# Minibinder variants against a BlaI/MecI/CopY family regulator

The target is a BlaI/MecI/CopY family transcriptional regulator from Actinomycetes.

Target sequence: MAKFGELESAVMDLVWSSPEPLTVRRVMEAMAADRPLAYTTVQTVMDRLARKGQLLRRPEGKANTYRAARTREDHTASVMQEALHGVSDTQAALLHFVELMDEEQEQALRAALARRKRARRS

Starting binder sequence: SKLERDMEELTKRGILPFPKGDEIQLVIPKKVMSKEEARKVVEDFAKKNGYKLKSLEEQKSGIILAVVVKQ

Backbone model:
């Protein structure tokens, strides 16, 4: 399963929470309060995330801006799907996953399945 | 302007401002400051610039989201 490294996770959290695309400099400056990082270090991470399809890089004036390619929830769903593709017994994996759910999660899953069923009838 | 300079100071402290109409959305990365410290900083910024704190919430990710609105 692909997971973000610590620095990649921090960048993605920031980008997912930002209402606008971010430049490398804005990310570097925001993160400097916790961890001073060189501009090129942040740029390398953000470009790697873009190469992996996690960020979309767009030229804007003299600098590139980056936005998340997917919502946090869409990314999580993608990771879950990759995990399911790696198992030999999808039914068993899903059964165990459901057994771990709390009541709120179970209700959300039921609503999602019901919505999917209605969409397929259309 | 004074508002622009004060927003640059917020950015140096790890608070990213995003003006939108009569509001400014403020994003604070995980581990930059406590929710209590963030409230003090954001309220001071708001007061100095004619804004009032509308909301400040810490997300499950640890990111703090704040909104200030022009008086």
């Amino acid at each position: 399963m692909a997971k973000f490294g610590e620095l990649e996770s921090a960048v993605m959290d920031l980008v997912w929470s930002s209402p606008e695309p971010l430049t490398v400099r804005r990310v570097m400056e925001a993160m400097a309060a916790d961890r001073p990082l060189a501009y090129t270090t942040v740029q390398t991470v953000m470009d790697r995330l873009a190469r992996k399809g996690q960020l979309l890089r767009r030229p804007e004036g003299k600098a590139n801006t980056y936005r998340a390619a997917r919502t946090r929830e869409d990314h999580t769903a993608s990771v879950m799907q990759e995990a399911l593709h790696g198992v030999s017994d999808t039914q068993a994996a899903l059964l165990h996953f459901v057994e771990l759910m709390d009541e709120e999660q179970e209700q959300a899953l039921r609503a999602a399945l019901a919505r999917r069923k209605r969409a397929r009838r259309s | 302007s004074k508002l622009e300079r004060d927003m640059e100071e917020l950015t140096k402290r790890g608070i990213l401002p995003f003006p939108k109409g009569d509001e400014i959305q403020l994003v604070i990365p995980k581990k930059v400051m406590s929710k209590e410290e963030a409230r003090k900083v954001v309220e001071d910024f708001a007061k100095k610039n004619g804004y009032k704190l509308k909301s400040l919430e810490e997300q499950k990710s640890g990111i703090i989201l704040a909104v200030v609105v022009k008086q």

All structures and binding outcomes here are computed predictions, not measurements.

## Pro29→Tyr/Leu65→Tyr

Binder Pro29, in a loop, rests against target Leu14 and Ala30, while binder Leu65, on strand 4, grazes target Ser17. The model says that tyrosine at both positions strengthens the interface.

Tyr29 keeps target Leu14 and reaches Ala10, Met31 and Asp34, whereas Tyr65 stays marginal. Binder Leu16 also picks up target Arg26, and binder Gln59 hydrogen-bonds to target Ser17. Fuller cover of a largely nonpolar patch may explain the gain, though neither mutation is isolated. This variant becomes the parent sequence, the base for further mutations.

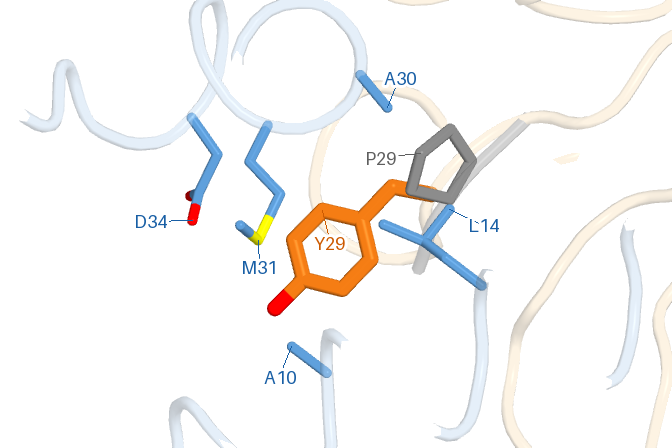
Pro29→Tyr, with the old side chain gray, the new one orange, and target Ala10, Leu14, Ala30, Met31 and Asp34 blue. In every panel, a dashed line is a polar contact in that particular model; only those that persist from model to model count as bonds in the text.

## Met7→Leu/Pro17→Gly/Tyr29→Val

Binder Met7, on helix 1, has no lasting target contact, and Pro17, on strand 1, hydrogen-bonds through its backbone to target Arg26. Binder Tyr29 covers the patch around target Leu14. Basically, leucine, glycine and valine in their places push predicted binding upward.

Gly17 keeps the backbone bond, and Val29 sits against target Leu14, Ala30 and Met31. Binder Val32 takes over from Lys31 against target Asp34. A compact hydrophobic residue plausibly suits this patch, but the credit cannot be divided. All three mutations enter the parent sequence.

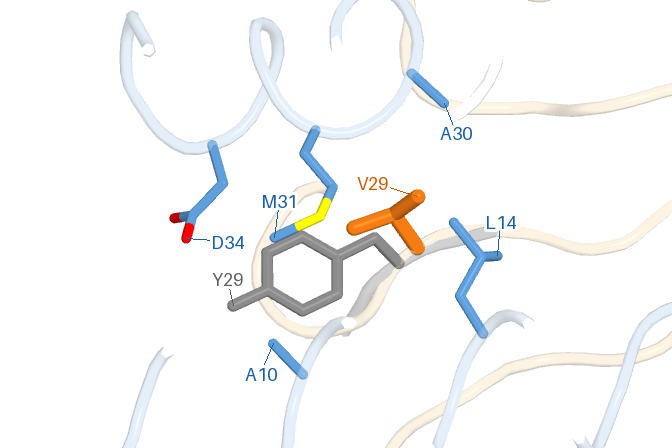
Tyr29→Val beside target Ala10, Leu14, Ala30, Met31 and Asp34.

## Thr11→Asp/Leu16→Asn/Ile63→Asn

Binder Thr11, on helix 1, meets target Glu29. Binder Leu16, on strand 1, nestles among target Leu14, Leu22, Arg26 and Ala30, and binder Ile63, on strand 4, lies against target Asp13 and Leu14. The binder receives an aspartate and two asparagines, and the outcome for predicted binding is a steep decline.

The model cannot place the binder reliably. Asparagine is probably too polar for these hydrophobic contacts, and Asp11 may repel target Glu29. The parent sequence stands.

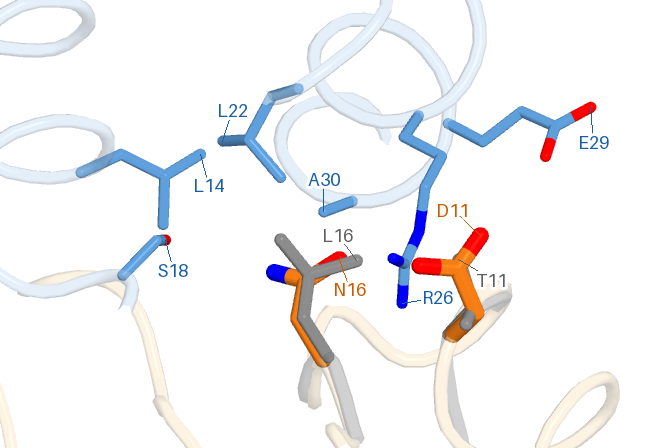
Leu16→Asn and Thr11→Asp laid onto the earlier design's pose, near target Leu14, Leu22, Arg26, Glu29 and Ala30.

## Leu16→Val

Valine shortens binder Leu16, which reaches target Leu14, Leu22, Arg26 and Ala30. In terms of predicted binding, this is a long step backward from the parent sequence.

Val16 loses target Leu14 and only brushes the rest, and binder Ile63 also comes away from target Leu14. Being hydrophobic is apparently not enough, as the pocket seems to need leucine's reach. Leu16 stays.

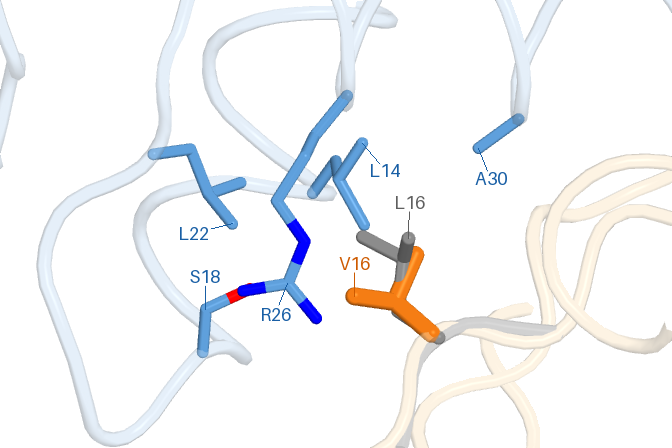
Leu16→Val among target Leu14, Ser18, Leu22, Arg26 and Ala30.

## Gln25→Glu/Lys31→Thr/Lys60→Phe

Binder Gln25, on strand 2, leans on target Pro19. In the binder's loops, Lys31 forms a salt bridge with target Glu6, and Lys60 has no regular partner. The model says these mutations greatly weaken the interface.

No dependable complex emerges. Threonine cannot make the salt bridge, and each mutation shifts the binder's charge in the negative direction, which probably suits this acidic site poorly. None is kept.

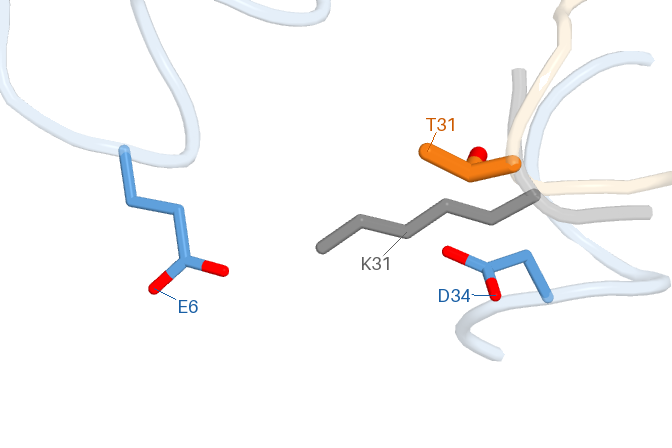
Lys31→Thr near target Glu6 and Asp34.

## Val29→Trp

Tryptophan replaces binder Val29, the loop residue lying against target Leu14, Ala30 and Met31. Basically, this pushes predicted binding sharply downward.

Trp29 contacts only target Ala10. Binder Leu16 loses target Leu14 and Arg26, and binder Lys30 loses its salt bridge to target Asp13. Although tyrosine was accommodated here, the larger indole seems not to fit and may pry neighboring contacts apart. Val29 stays.

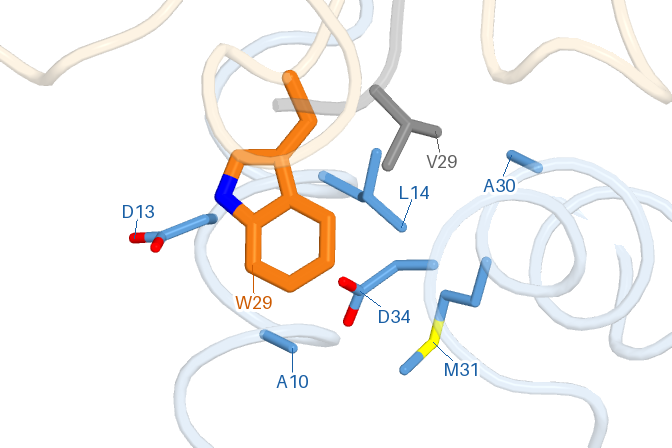
Val29→Trp beside target Ala10, Asp13, Leu14, Ala30, Met31 and Asp34.

## Tyr65→Leu

Binder Tyr65, on strand 4, just skims target Ser17. It is changed back to the starting leucine, and the outcome for predicted binding is an improvement.

Leu65 is equally peripheral. Binder Thr11 gains target Ala30, while binder Gln59 loses its hydrogen bond to target Ser17, so the contacts offer no clear explanation. The result does suggest that the first variant owed its gain to position 29. Leu65 joins the parent sequence.

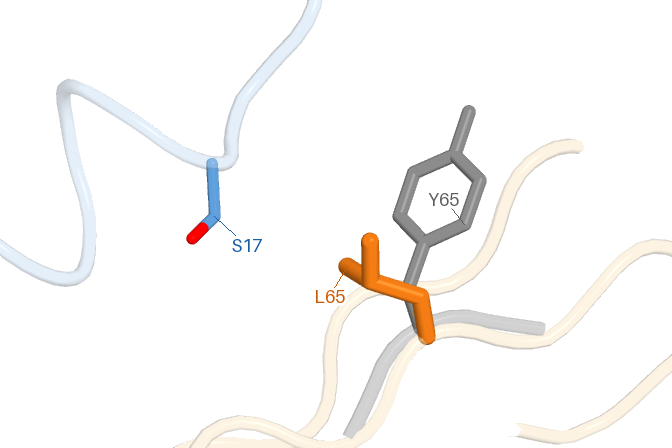
Tyr65→Leu next to target Ser17.

## Gly17→Ile

Isoleucine replaces binder Gly17, whose backbone hydrogen-bonds to target Arg26. In terms of modelled binding, this falls far behind the parent sequence.

The binder's placement becomes uncertain. Both proline and glycine support the bond, so a bulky, β-branched residue may disturb the local shape of strand 1, though no contact demonstrates this. Gly17 is retained.

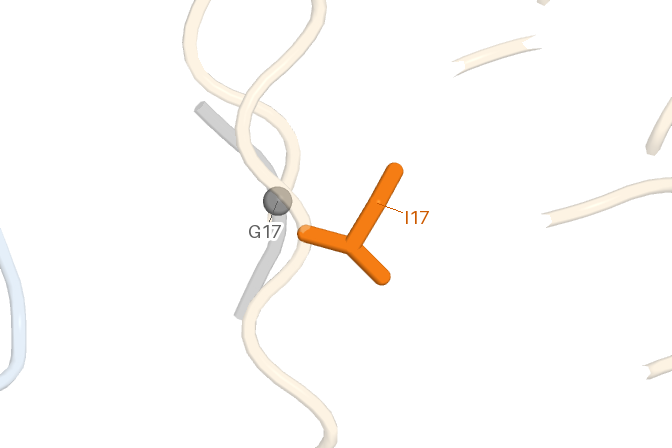
Gly17→Ile, with no target residue near enough to be drawn.

## Phe18→Asp/Ile63→Leu

Binder Phe18, on strand 1, spreads over target Ser18, Pro19, Glu20, Leu22 and Arg26, and binder Ile63 meets target Asp13 and Leu14. The model says this pair of mutations severely weakens the interface.

It finds no convincing arrangement of the chains. Trading a broad aromatic ring for a negative charge beside target Glu20 is the likelier cause, although Leu63 may contribute. Both mutations are dropped.

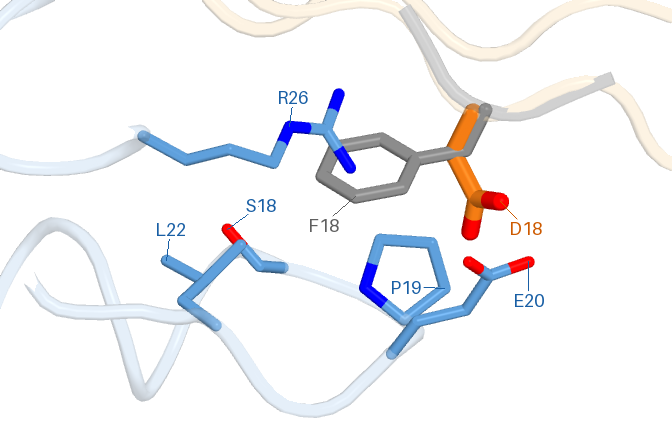
Phe18→Asp laid onto the earlier design's pose, with target Ser18, Pro19, Glu20, Leu22 and Arg26.

## Gly14→Tyr/Lys31→Asn

In the binder's loops, Gly14 lightly contacts target Ala30 and Ala33, and Lys31 pairs with target Glu6. Basically, tyrosine and asparagine here drive expected binding far down.

The complex is too uncertain to read contacts from. Tyrosine may crowd the target helix or strain a turn that favors glycine, and asparagine gives up the salt bridge. The parent sequence is unchanged.

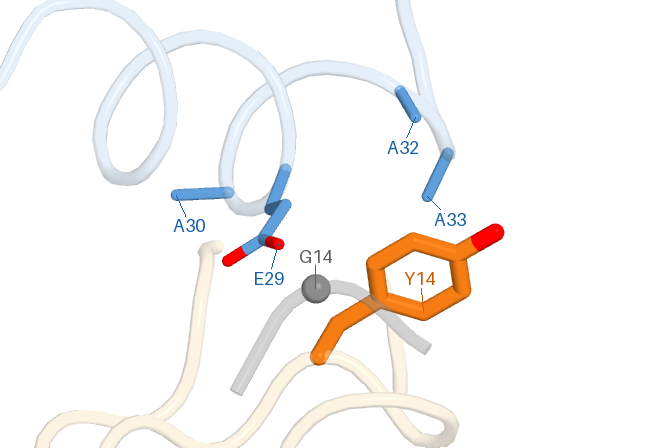
Gly14→Tyr near target Glu29, Ala30, Ala32 and Ala33.

## Phe18→Val/Ser61→Arg

Binder Phe18 covers the target loop around Pro19, and binder Ser61, in a loop, touches target Asp13. They are changed to valine and arginine, and the computed outcome for binding is a large decline.

The binder has no well-defined position, even though arginine could in principle pair with target Asp13. Valine is probably too small to replace the ring, but Arg61 could also be at fault. Neither is carried forward.

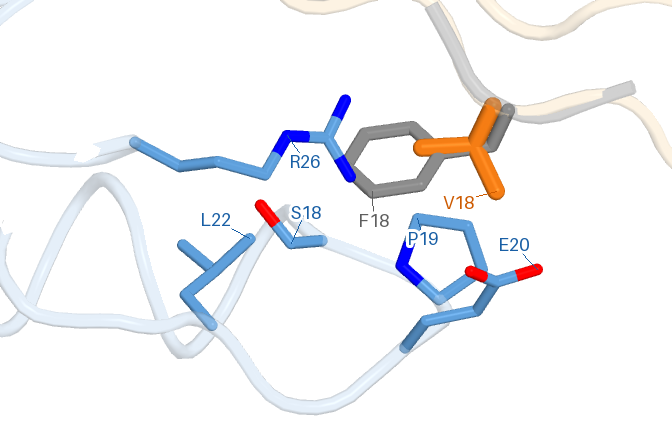
Phe18→Val laid onto the earlier design's pose, with target Ser18, Pro19, Glu20, Leu22 and Arg26.

## Arg13→Gln/Val29→Ala

Binder Arg13, on helix 1, grazes target Ala33, and binder Val29 contacts target Leu14, Ala30 and Met31. In terms of predicted binding, glutamine and alanine here are about level with the parent sequence.

Gln13 remains peripheral, Ala29 only brushes target Leu14 and Ala30, and binder Thr11 loses target Ala30. Unless Gln13 is compensating, position 29 appears to tolerate a small residue much better than an oversized one. The parent sequence stands.

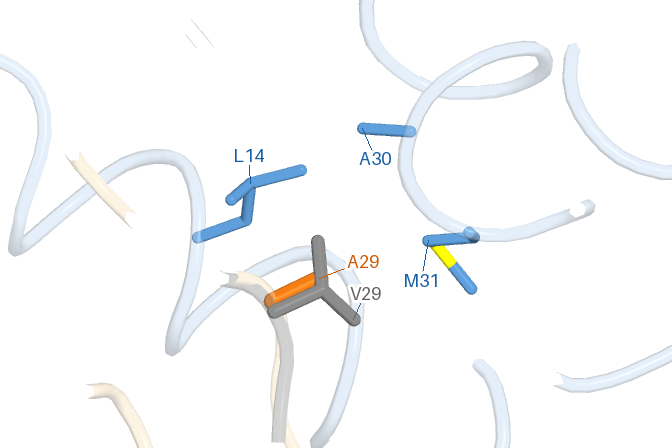
Val29→Ala beside target Leu14, Ala30 and Met31.

## Leu16→Lys

Lysine replaces binder Leu16 in the pocket formed by target Leu14, Leu22, Arg26 and Ala30. The model says this weakens the interface drastically.

No trustworthy binding mode remains. Lysine has ample length, but would presumably bury a positive charge among nonpolar groups and close to target Arg26. Leu16 stays.

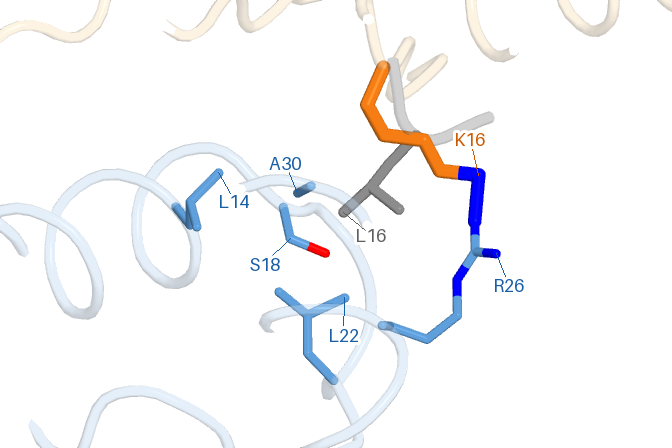
Leu16→Lys among target Leu14, Ser18, Leu22, Arg26 and Ala30.

## Pro19→Glu/Ser61→Ala

Binder Pro19, on strand 1, makes glancing contact with target Glu20, and binder Ser61 sits against target Asp13. Basically, glutamate and alanine here send predicted binding steeply downward.

The model is unsure where the binder sits. Glu19 may be repelled by target Glu20, and losing proline may loosen the backbone next to binder Phe18. The effect of Ala61 cannot be separated, and both mutations are discarded.

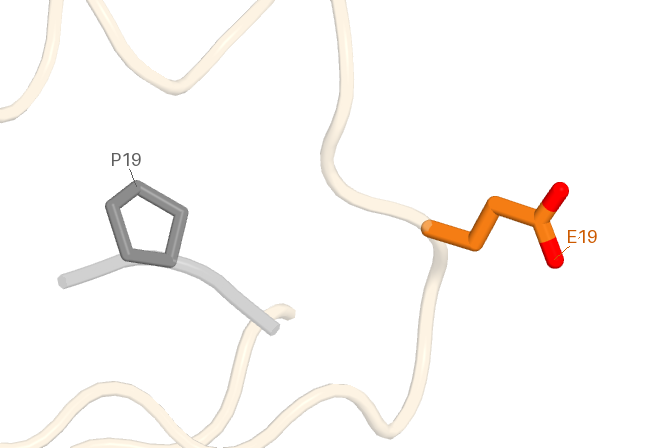
Pro19→Glu laid onto the earlier design's pose, with no target residue near enough to be drawn.

## Gln25→Arg/Val32→Met/Ile63→Val

Binder Gln25 touches target Pro19, binder loop residue Val32 touches target Ala33 and Asp34, and binder Ile63 touches target Asp13 and Leu14. They become arginine, methionine and valine, and the outcome for predicted binding is a decline.

Arg25 and Met32 keep the same partners, but the shorter Val63 no longer reaches target Leu14. Binder Leu16 loses target Arg26, and the salt bridge from binder Lys31 to target Glu6 disappears. These losses probably add up, and the variant is set aside.

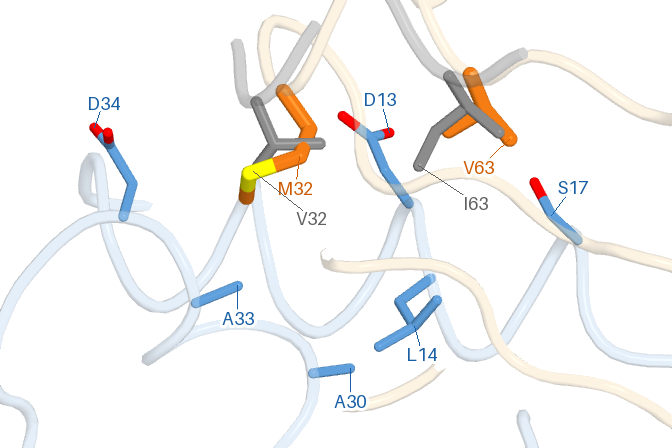
Val32→Met and Ile63→Val with target Asp13, Leu14, Ser17, Ala30, Ala33 and Asp34.

## Lys30→Arg

Binder Lys30, in a loop, lies against target Ala10 and forms a salt bridge with target Asp13. In terms of predicted binding, arginine here is neither a clear gain nor a clear loss.

Arg30 preserves both interactions, presses against target Ser9, and hydrogen-bonds to that serine and to the backbone of target Glu6. The added bonds may do little more than replace bonds to water. The parent sequence keeps lysine.

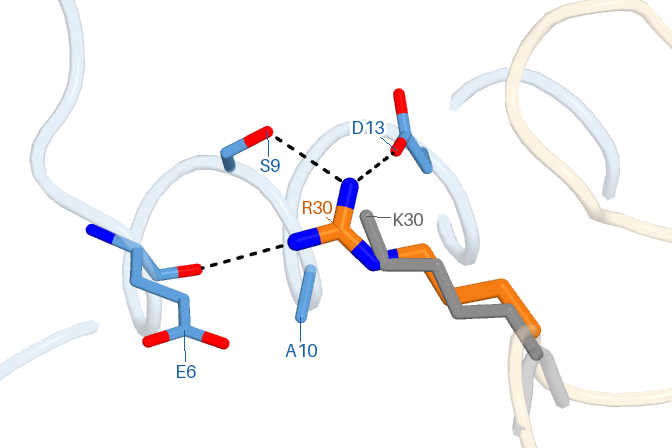
Lys30→Arg beside target Glu6, Ser9, Ala10 and Asp13.

## Leu16→Ile/Val27→Leu/Ile63→Val

Binder Leu16 fills the pocket beside target Leu22, binder Val27, on strand 2, rests on target Ser17, and binder Ile63 meets target Asp13 and Leu14. The model says these aliphatic swaps weaken the interface greatly.

Ile16 holds target Leu14 and Ala30 but misses Leu22 and Arg26. Leu27 adds target Leu14 and Ser18, and Val63 trades target Leu14 for Ser17. Binder Gln59 regains its bond to target Ser17, while binder Phe18 loses target Ser18 and Arg26. The new contacts apparently cannot offset a poorer fit along strand 1, and the parent sequence stands.

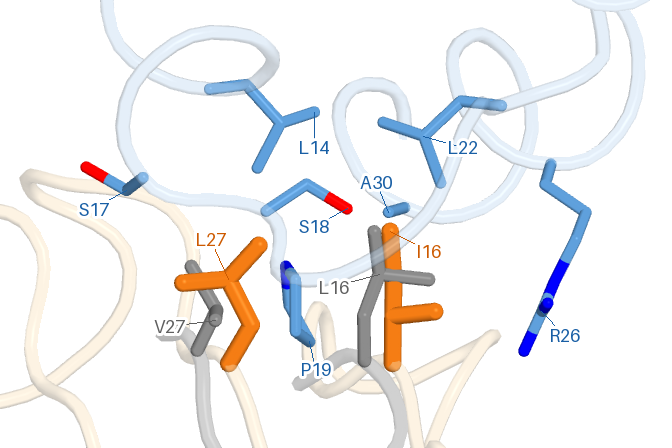
Leu16→Ile and Val27→Leu with target Leu14, Ser17, Ser18, Leu22, Arg26 and Ala30.

## The final design

The best design overall carries Met7→Leu/Pro17→Gly/Pro29→Val relative to the start. Its predicted binding is far better, and its interface is modelled with confidence.

Final binder sequence: SKLERDLEELTKRGILGFPKGDEIQLVIVKKVMSKEEARKVVEDFAKKNGYKLKSLEEQKSGIILAVVVKQ

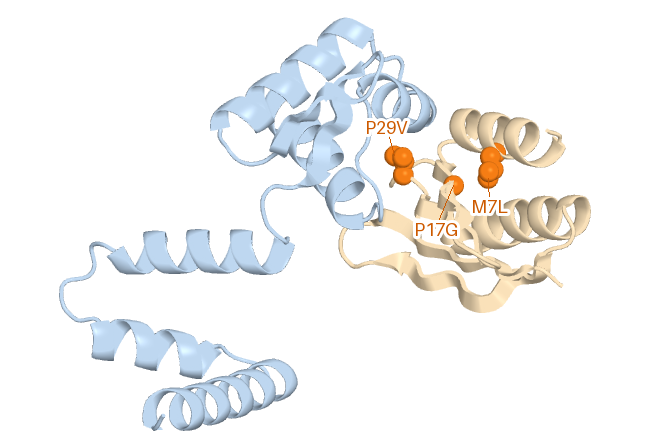
The whole final complex, with the target pale blue, the binder pale orange, and side chains that differ from the start as orange spheres.

## What this target wants from a binder

The predictions favor an interface built on binder strand 1. Leucine at 16 fills the pocket of target Leu14, Leu22, Arg26 and Ala30, glycine at 17 offers a backbone hydrogen bond to target Arg26, and phenylalanine at 18 covers the target loop around Pro19. Single mutations support the choices at 16 and 17, while the case for 18 rests on combined ones.

Around this core, they favor moderately sized hydrophobic residues, with binder Val29 and Ile63 against target Leu14 and binder Val32 against target Ala33 and Asp34. Positive side chains at binder positions 30 and 31 pair with target Asp13 and Glu6, and either lysine or arginine serves at 30. At binder position 65, leucine is preferred to tyrosine.

The predictions argue against a shorter or charged residue at binder position 16, isoleucine at 17 and tryptophan at 29. Less directly, they discourage removing the ring at 18, giving up the charge at 31, or bringing acidic residues to this already acidic surface.